# Design review: a minibinder against HycA

The binder covers a stretch of β-strands, the loops around them and one side of a helix on HycA, the bacterial formate hydrogenlyase regulatory protein. This surface mixes aromatic side chains with charged ones.

Target sequence: MAVPLRIPIAHEPDYRNDTIGRYAAGYFYAAVHGARRDVDDLDESFAWYAYVHRFDHDGRHEASTIRRIGVGRYLTDPQAVDRILATLMDELDAPRFDDIAVQPFRLTDDGALFGLVDESDADRGDWAELYPDRLGFTQPWDGSYST

The starting design has 71 residues, arranged as three helices and a tail.

Starting sequence: SLDYFYRAREKLKEKAEEGDEIAEEPLEELEKRIELMEELAKDPKNAEEYKEAKKGAWEIVRFLPPDIDIR

Here is the predicted structure of the unmutated complex.
Amino acid sequence: MAVPLRIPIAHEPDYRNDTIGRYAAGYFYAAVHGARRDVDDLDESFAWYAYVHRFDHDGRHEASTIRRIGVGRYLTDPQAVDRILATLMDELDAPRFDDIAVQPFRLTDDGALFGLVDESDADRGDWAELYPDRLGFTQPWDGSYST
Amino acid sequence: SLDYFYRAREKLKEKAEEGDEIAEEPLEELEKRIELMEELAKDPKNAEEYKEAKKGAWEIVRFLPPDIDIR
Repeated sequence: MAVPLRIPIAHEPDYRNDTIGRYAAGYFYAAVHGARRDVDDLDESFAWYAYVHRFDHDGRHEASTIRRIGVGRYLTDPQAVDRILATLMDELDAPRFDDIAVQPFRLTDDGALFGLVDESDADRGDWAELYPDRLGFTQPWDGSYST
Repeated sequence: SLDYFYRAREKLKEKAEEGDEIAEEPLEELEKRIELMEELAKDPKNAEEYKEAKKGAWEIVRFLPPDIDIR
């Protein structure tokens, strides 16, 4: 019934979970997304980030590398995204794209929320959500997601 | 399934109706990709072309401003 200890996330080439998998020390999740920031200045309420979350072999979060790549509603250089992600992933030893299963975690950086958070409630049931990606995971916990 | 892209189209239409000019070009391009995917989906022989059309549609949606929330 409850959110499982390790939440499966399916690898989807050229789509939403494109750059996730395994490396020598565990699992990784890499992505680029825009996010709302919890800041007072409305002109700075949005920013864009490239990030890599690293997990051990039990799926426990160990560290994230988060790089702000833009401020505002627009990502000014979307053509650079693949190169930026590749640069961040250079820290990973022997990465291979694959399905992953990782434990929930939560962090705030630069005023934005990152992580895989248990968002279960009475209305939607057992639910985990990936931020800032906004992918929702629920039964049957097969790595597929809702938005 | 095309449901995600249909929801993205609806959100872009809402933003365009509110006068947000950022939605205009992405909406036009997304509609072209949806039409292409719908046509390609009629024949399993089009699977590779369908994947390329889907990749193109995702490239449009993934870079939309974060205040255009497709959820």

All structures and binding outcomes here are computed predictions, not measurements. Each design makes its swaps in the baseline, meaning the best binder so far.

## Design 1

The R62→L, I68→T variant is predicted to bind far less strongly than the start. Both original residues sit at the margin of the interface: binder R62, in helix 3, grazes target W48 and V81, and I68, in the tail, grazes target R73. The variant cannot be placed reliably on the target, and such light contacts do not explain so large a loss. Neither swap is kept.

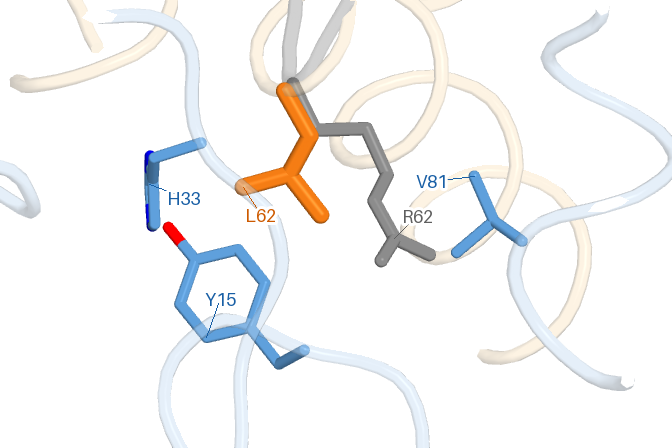
R62→L near target Y15, H33 and V81, with the variant laid onto the baseline pose, the old side chain gray, the new one orange and target residues blue. Each close-up shows one of several predicted models, with close polar atoms joined by dashes; only those that persist from model to model count as bonds in the text.

## Design 2

K54→V with W58→E: a far worse binder in the prediction. In helix 3 of the baseline, K54 lies against target Y15, and W58 against target Y15 and R16. The variant has no dependable pose. Glutamate cannot offer tryptophan's broad aromatic face, and valine lacks lysine's reach, so lost packing around target Y15 is a plausible cause. The baseline stands.

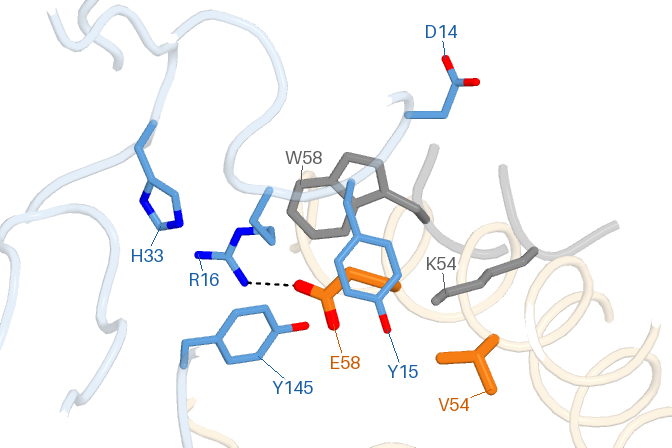
W58→E and K54→V, with target D14, Y15, R16, H33 and Y145.

## Design 3

Carrying K54→S, D67→M and R71→L, the binder is predicted to be severely impaired in binding. In the baseline, K54 rests on target Y15, while the tail's D67 and R71 form salt bridges with target R73 and E129, respectively. Uncharged replacements cannot make those bridges, which may be why no convincing pose emerges. The three effects cannot be separated, and all three swaps are dropped.

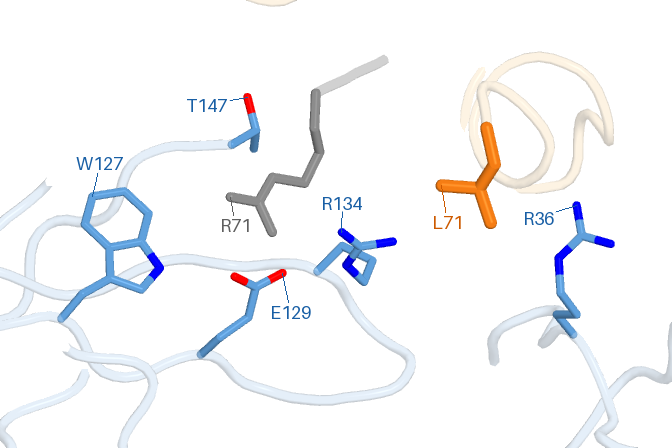
R71→L, with the variant laid onto the baseline pose beside target R36, W127, E129, R134 and T147.

## Design 4

The Y50→F, K54→R variant is expected to bind more strongly. Both swaps are in helix 3, where position 50 has no lasting target contact before or after. Binder R54 keeps the packing on target Y15 and adds a salt bridge to target E12, while binder Y4 loses its packing on target R16. Arginine's longer reach may explain the gain, although Y50→F could contribute indirectly. This becomes the baseline.

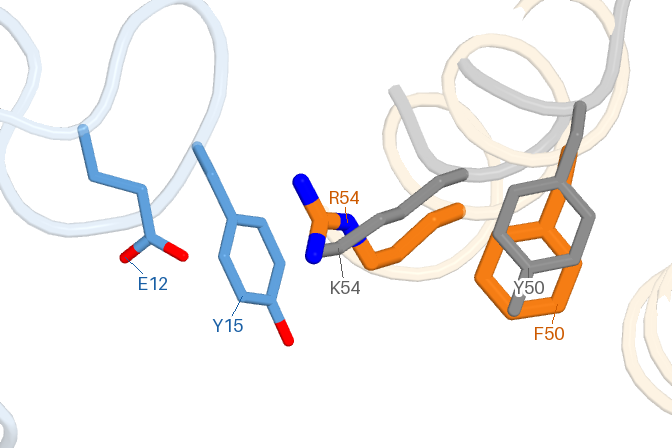
K54→R and Y50→F, with target E12 and Y15.

## Design 5

F5→L with D20→E: a worse binder, as modelled. Binder F5, in helix 1, lies against target Y15, which the smaller leucine hardly reaches. Loop position 20 keeps its salt bridge to target R73 with either acid. Elsewhere, binder K55 loses its bridge to target D14, though binder Y4, R7 and W58 gain contacts. A looser hold on target D14 and Y15 is one possible cause. Neither swap goes forward.

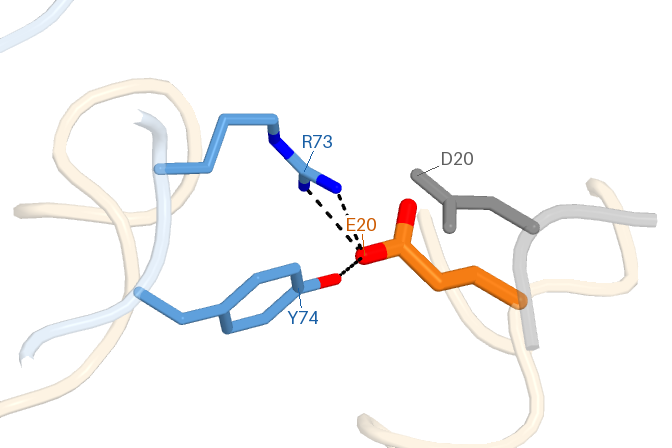
D20→E beside target R73 and Y74.

## Design 6

With D20→E and F63→L, the binder falls below the baseline in predicted binding. The ring of binder F63, in helix 3, fits against a hydrophobic patch made of target W48, L75, P78 and V81. Leucine only brushes the first three, suggesting that it is too small for the site. Binder E20 still pairs with target R73, but it appears in two weaker designs and cannot be assumed harmless. New contacts, including a salt bridge from binder R62 to target D82, do not compensate, and the baseline stays.

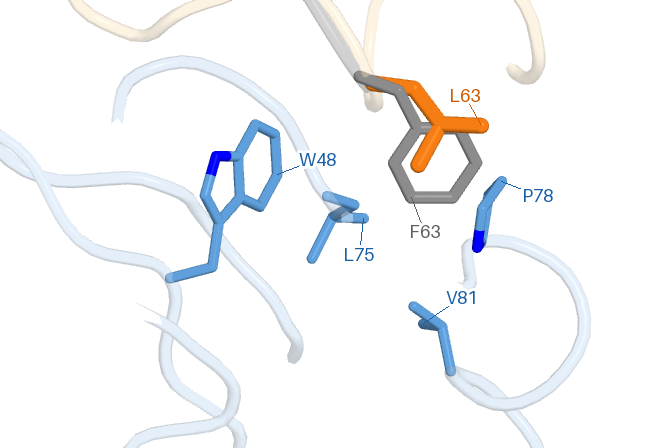
F63→L among target W48, L75, P78 and V81.

## Design 7

The E10→D, P26→M variant is predicted to bind more strongly. Position 10, in helix 1, makes no steady contact with either side chain. In helix 2, methionine reaches target Y74, whereas proline has no regular partner. Binder D20 also gains packing and a hydrogen bond with that tyrosine, and binder Y4 again meets target R16. A flexible, nonpolar side chain plausibly suits the tyrosine ring, and removing proline may steady the helix, though neither swap is tested alone. Both enter the baseline.

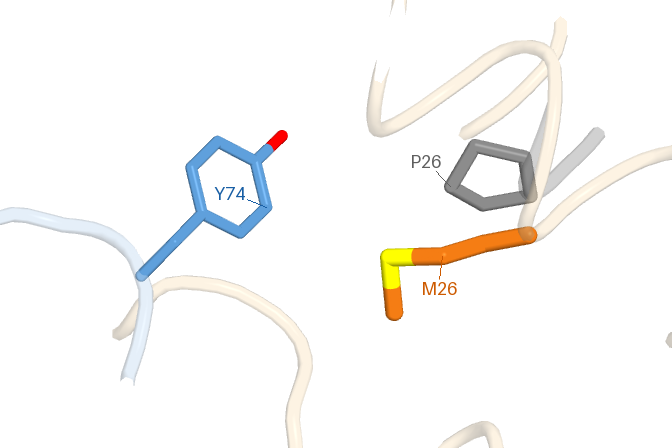
P26→M beside target Y74.

## Design 8

R7→Y with P66→Y: a far worse binder by prediction. Binder P66, in the tail, nestles against target G34, A35, F46, W48 and R73, whereas tyrosine only skims target R73 and Y74. In helix 1, position 7 loses its light touch on target T147. Binder D20 loses its bridge to target R73, and binder I22 comes off target Y74, even as the tail forms new salt bridges. A bulky ring in proline's compact site may be shifting the whole binder. Both swaps are discarded.

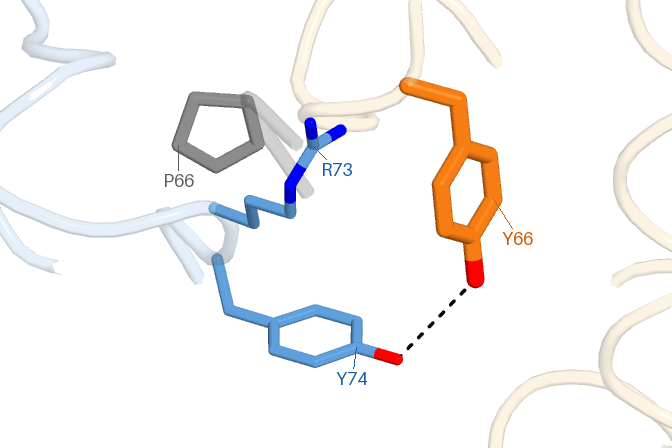
P66→Y near target R73 and Y74, with the old binder laid onto the new pose.

## Design 9

Carrying R54→K and F63→Y, the binder is impaired in computed binding. Both helix 3 positions keep their partners: target Y15 for position 54, and target W48, L75, P78 and V81 for position 63. The baseline's salt bridge from binder R62 to target D82 disappears. Tyrosine's hydroxyl may be unwelcome in the hydrophobic patch, and lysine reverses part of design 4, so either swap could be responsible. Neither is kept.

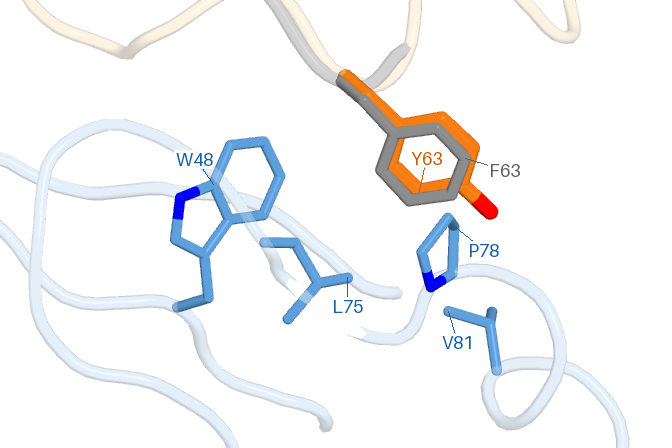
F63→Y among target W48, L75, P78 and V81.

## Design 10

The A23→I, N46→L, E52→K variant is expected to bind less strongly. In helix 2, isoleucine at position 23 only grazes target Y74, as alanine does. Binder positions 46, in a loop, and 52, in helix 3, have no steady target contact in either form. Binder D20, R62 and D67 each lose a contact, with target Y74, D82 and R73 respectively, which suggests an indirect effect on how the binder sits. The baseline is unchanged.

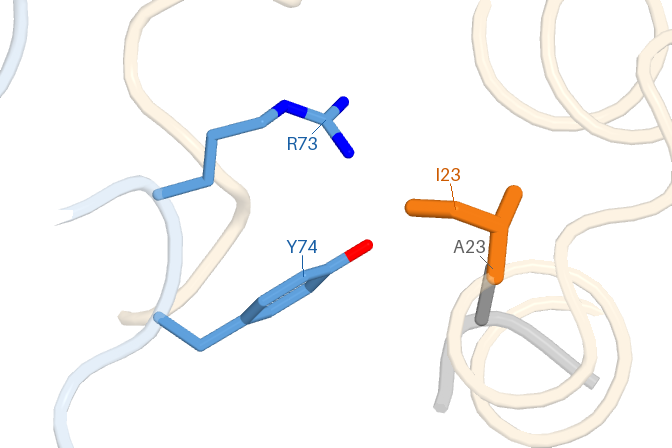
A23→I beside target R73 and Y74.

## Design 11

A23→I, E52→K and L64→I: a better binder, as predicted. Here binder I23 packs against target Y74, although binder D20 gives up its own packing there. Position 52 still has no steady contact, and tail position 64 only brushes target W48 before and after.

Design 10 shares two of these swaps, so the difference lies in adding L64→I, keeping N46, or both. Extra nonpolar contact with target Y74 may help, but A23→I does not ensure a gain. All three swaps join the baseline.

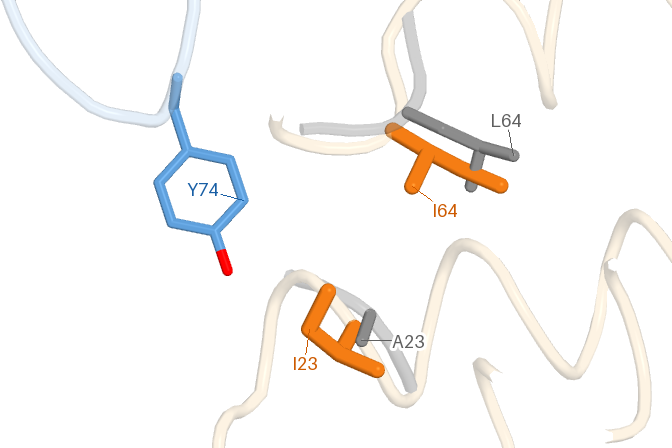
A23→I and L64→I, with target Y74.

## Design 12

Carrying E29→K and K32→A, the binder is essentially unchanged in predicted binding. Neither helix 2 position holds a steady target contact before or after. One charge is reversed and another removed with little effect, probably because neither has a partner across the interface. The swaps are not adopted.

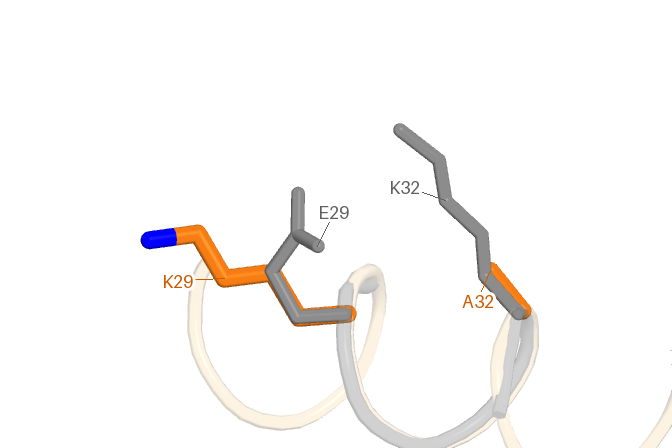
E29→K and K32→A, with no target residue near enough to draw.

## Design 13

The R33→Q, E59→N variant is modelled to bind about as strongly as the baseline. Neutral amides replace charged side chains in helices 2 and 3, and neither the old nor the new residues engage the target consistently. These charges appear dispensable, at least when removed together. The baseline stays.

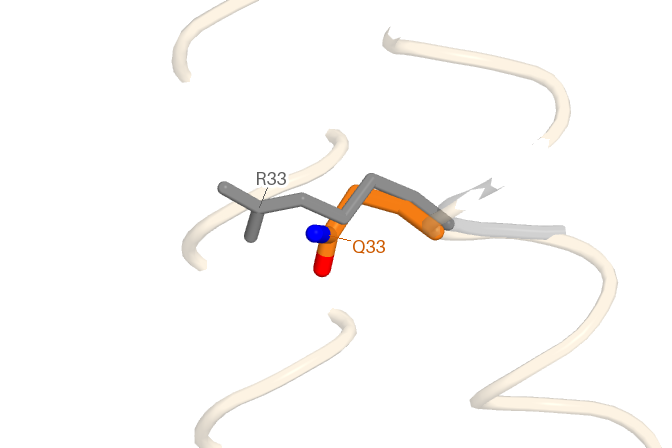
R33→Q, with no target residue within drawing range.

## Design 14

E29→K with E59→N: no appreciable change in computed binding. Both positions again lack steady target contacts. Binder R62 gains a salt bridge to target D82, but as in design 6, that bridge comes without an overall improvement. Neither swap is carried forward.

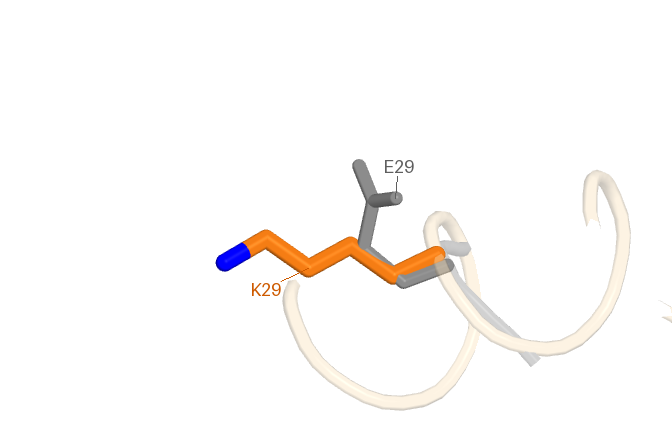
E29→K, with no target residue close enough to show.

## Design 15

With Y4→L and R71→L, the binder is impaired in predicted binding. Leucine at position 4, in helix 1, preserves the packing on target R16 and T147. At the tail's tip, binder R71 forms a salt bridge with target E129 and hydrogen bonds to the backbone of target R134 and T147. Leucine packs against the latter two but makes none of these polar links, and binder R7 also loses its bond to the backbone of target T147. Arginine's polar contacts seem to outweigh any repulsion from target R134. The baseline holds.

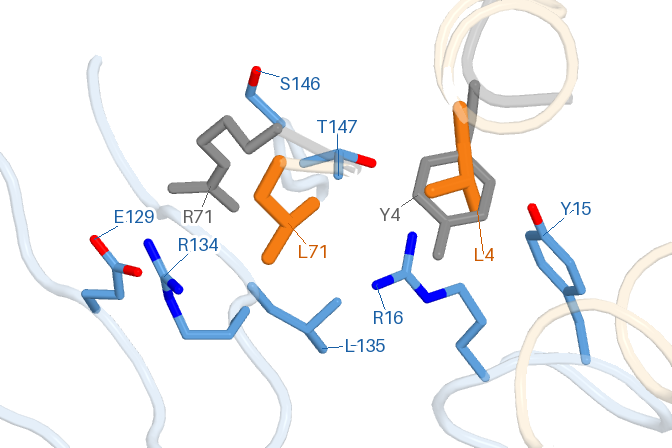
R71→L and Y4→L, with target residues including R16, E129, R134 and T147.

## Design 16

The R54→N, R71→I variant is predicted to bind far less strongly. The short asparagine in helix 3 no longer holds target Y15, and isoleucine in the tail keeps only packing on target T147. Binder F5 also leaves target Y15, and binder R7 loses its bond to the backbone of target T147, although binder Y4 and W58 gain hydrogen bonds. Weakening two parts of the interface at once may account for the size of the loss. Both swaps are dropped.

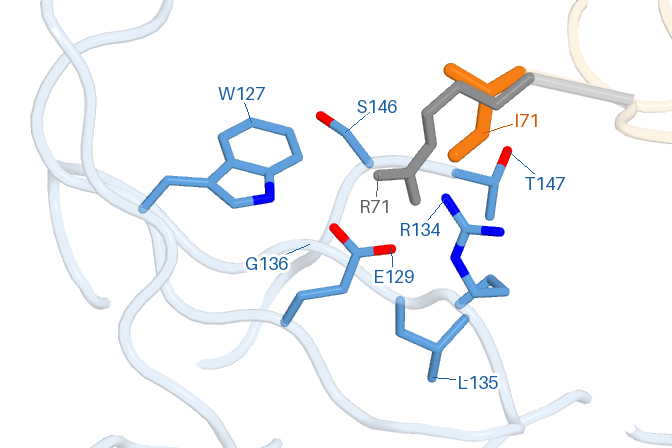
R71→I, with target residues including W127, E129, R134 and T147.

## Design 17

R7→Y, I23→V and R62→M: a far worse binder in the model. Binder R7 hydrogen bonds to target T147, including its backbone, while tyrosine makes no steady contact. Valine, one carbon smaller than binder I23, reduces the packing on target Y74 to a glancing touch. Position 62 only skirts the target with either residue. Losses at target T147 and Y74 are a likely cause, but design 1 also replaces R62 and fares badly, so that swap may matter too. None is kept.

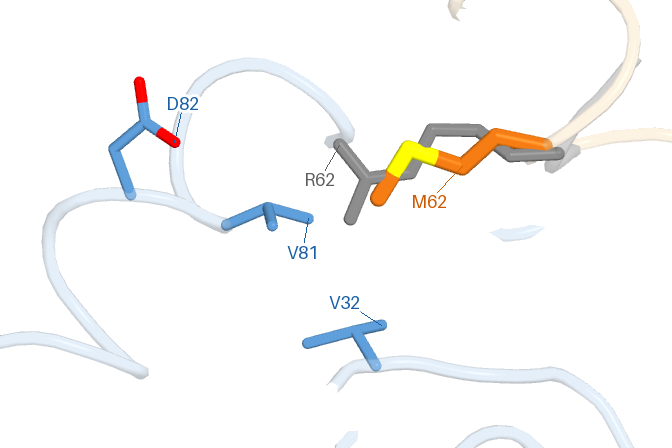
R62→M near target V32, V81 and D82.

## The resulting binder

Design 11 is the best overall, with a confidently modelled interface and far better predicted binding than the start. It carries E10→D, A23→I, P26→M, Y50→F, E52→K, K54→R and L64→I.

Final sequence: SLDYFYRARDKLKEKAEEGDEIIEEMLEELEKRIELMEELAKDPKNAEEFKKARKGAWEIVRFIPPDIDIR

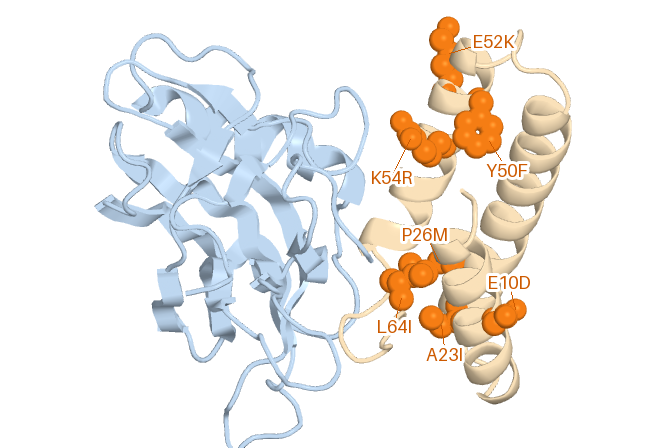
The whole final complex, with the target pale blue, the binder pale orange and side chains that differ from the start as orange spheres.

## What HycA wants from a binder

The predictions favor closely fitted nonpolar contacts, although every design combines swaps, so single-position preferences remain inferences. Phenylalanine at binder position 63 suits target W48, L75, P78 and V81, and a compact proline at 66 suits target G34, A35, F46 and W48. Around target Y15, the preference is for aromatic binder F5 and W58 and a long arginine at 54. Binder I22, I23 and P65 cover target Y74. Two contacts that accompany gains, binder R54 with target E12 and binder M26 with target Y74, are not steady features of the final interface.

The favored polar contacts join binder R7 and R71 to target T147, binder R71 to target E129, binder D20 and D67 to target R73, and binder K55 to target D14. Binder positions 29, 32, 33 and 59 tolerate the swaps tried but offer no gain.

The predictions argue against shrinking the binder's aromatics at 5, 58 and 63, shortening position 54, placing tyrosine at 7, 63 or 66, and trading the arginines at 62 and 71 for nonpolar side chains.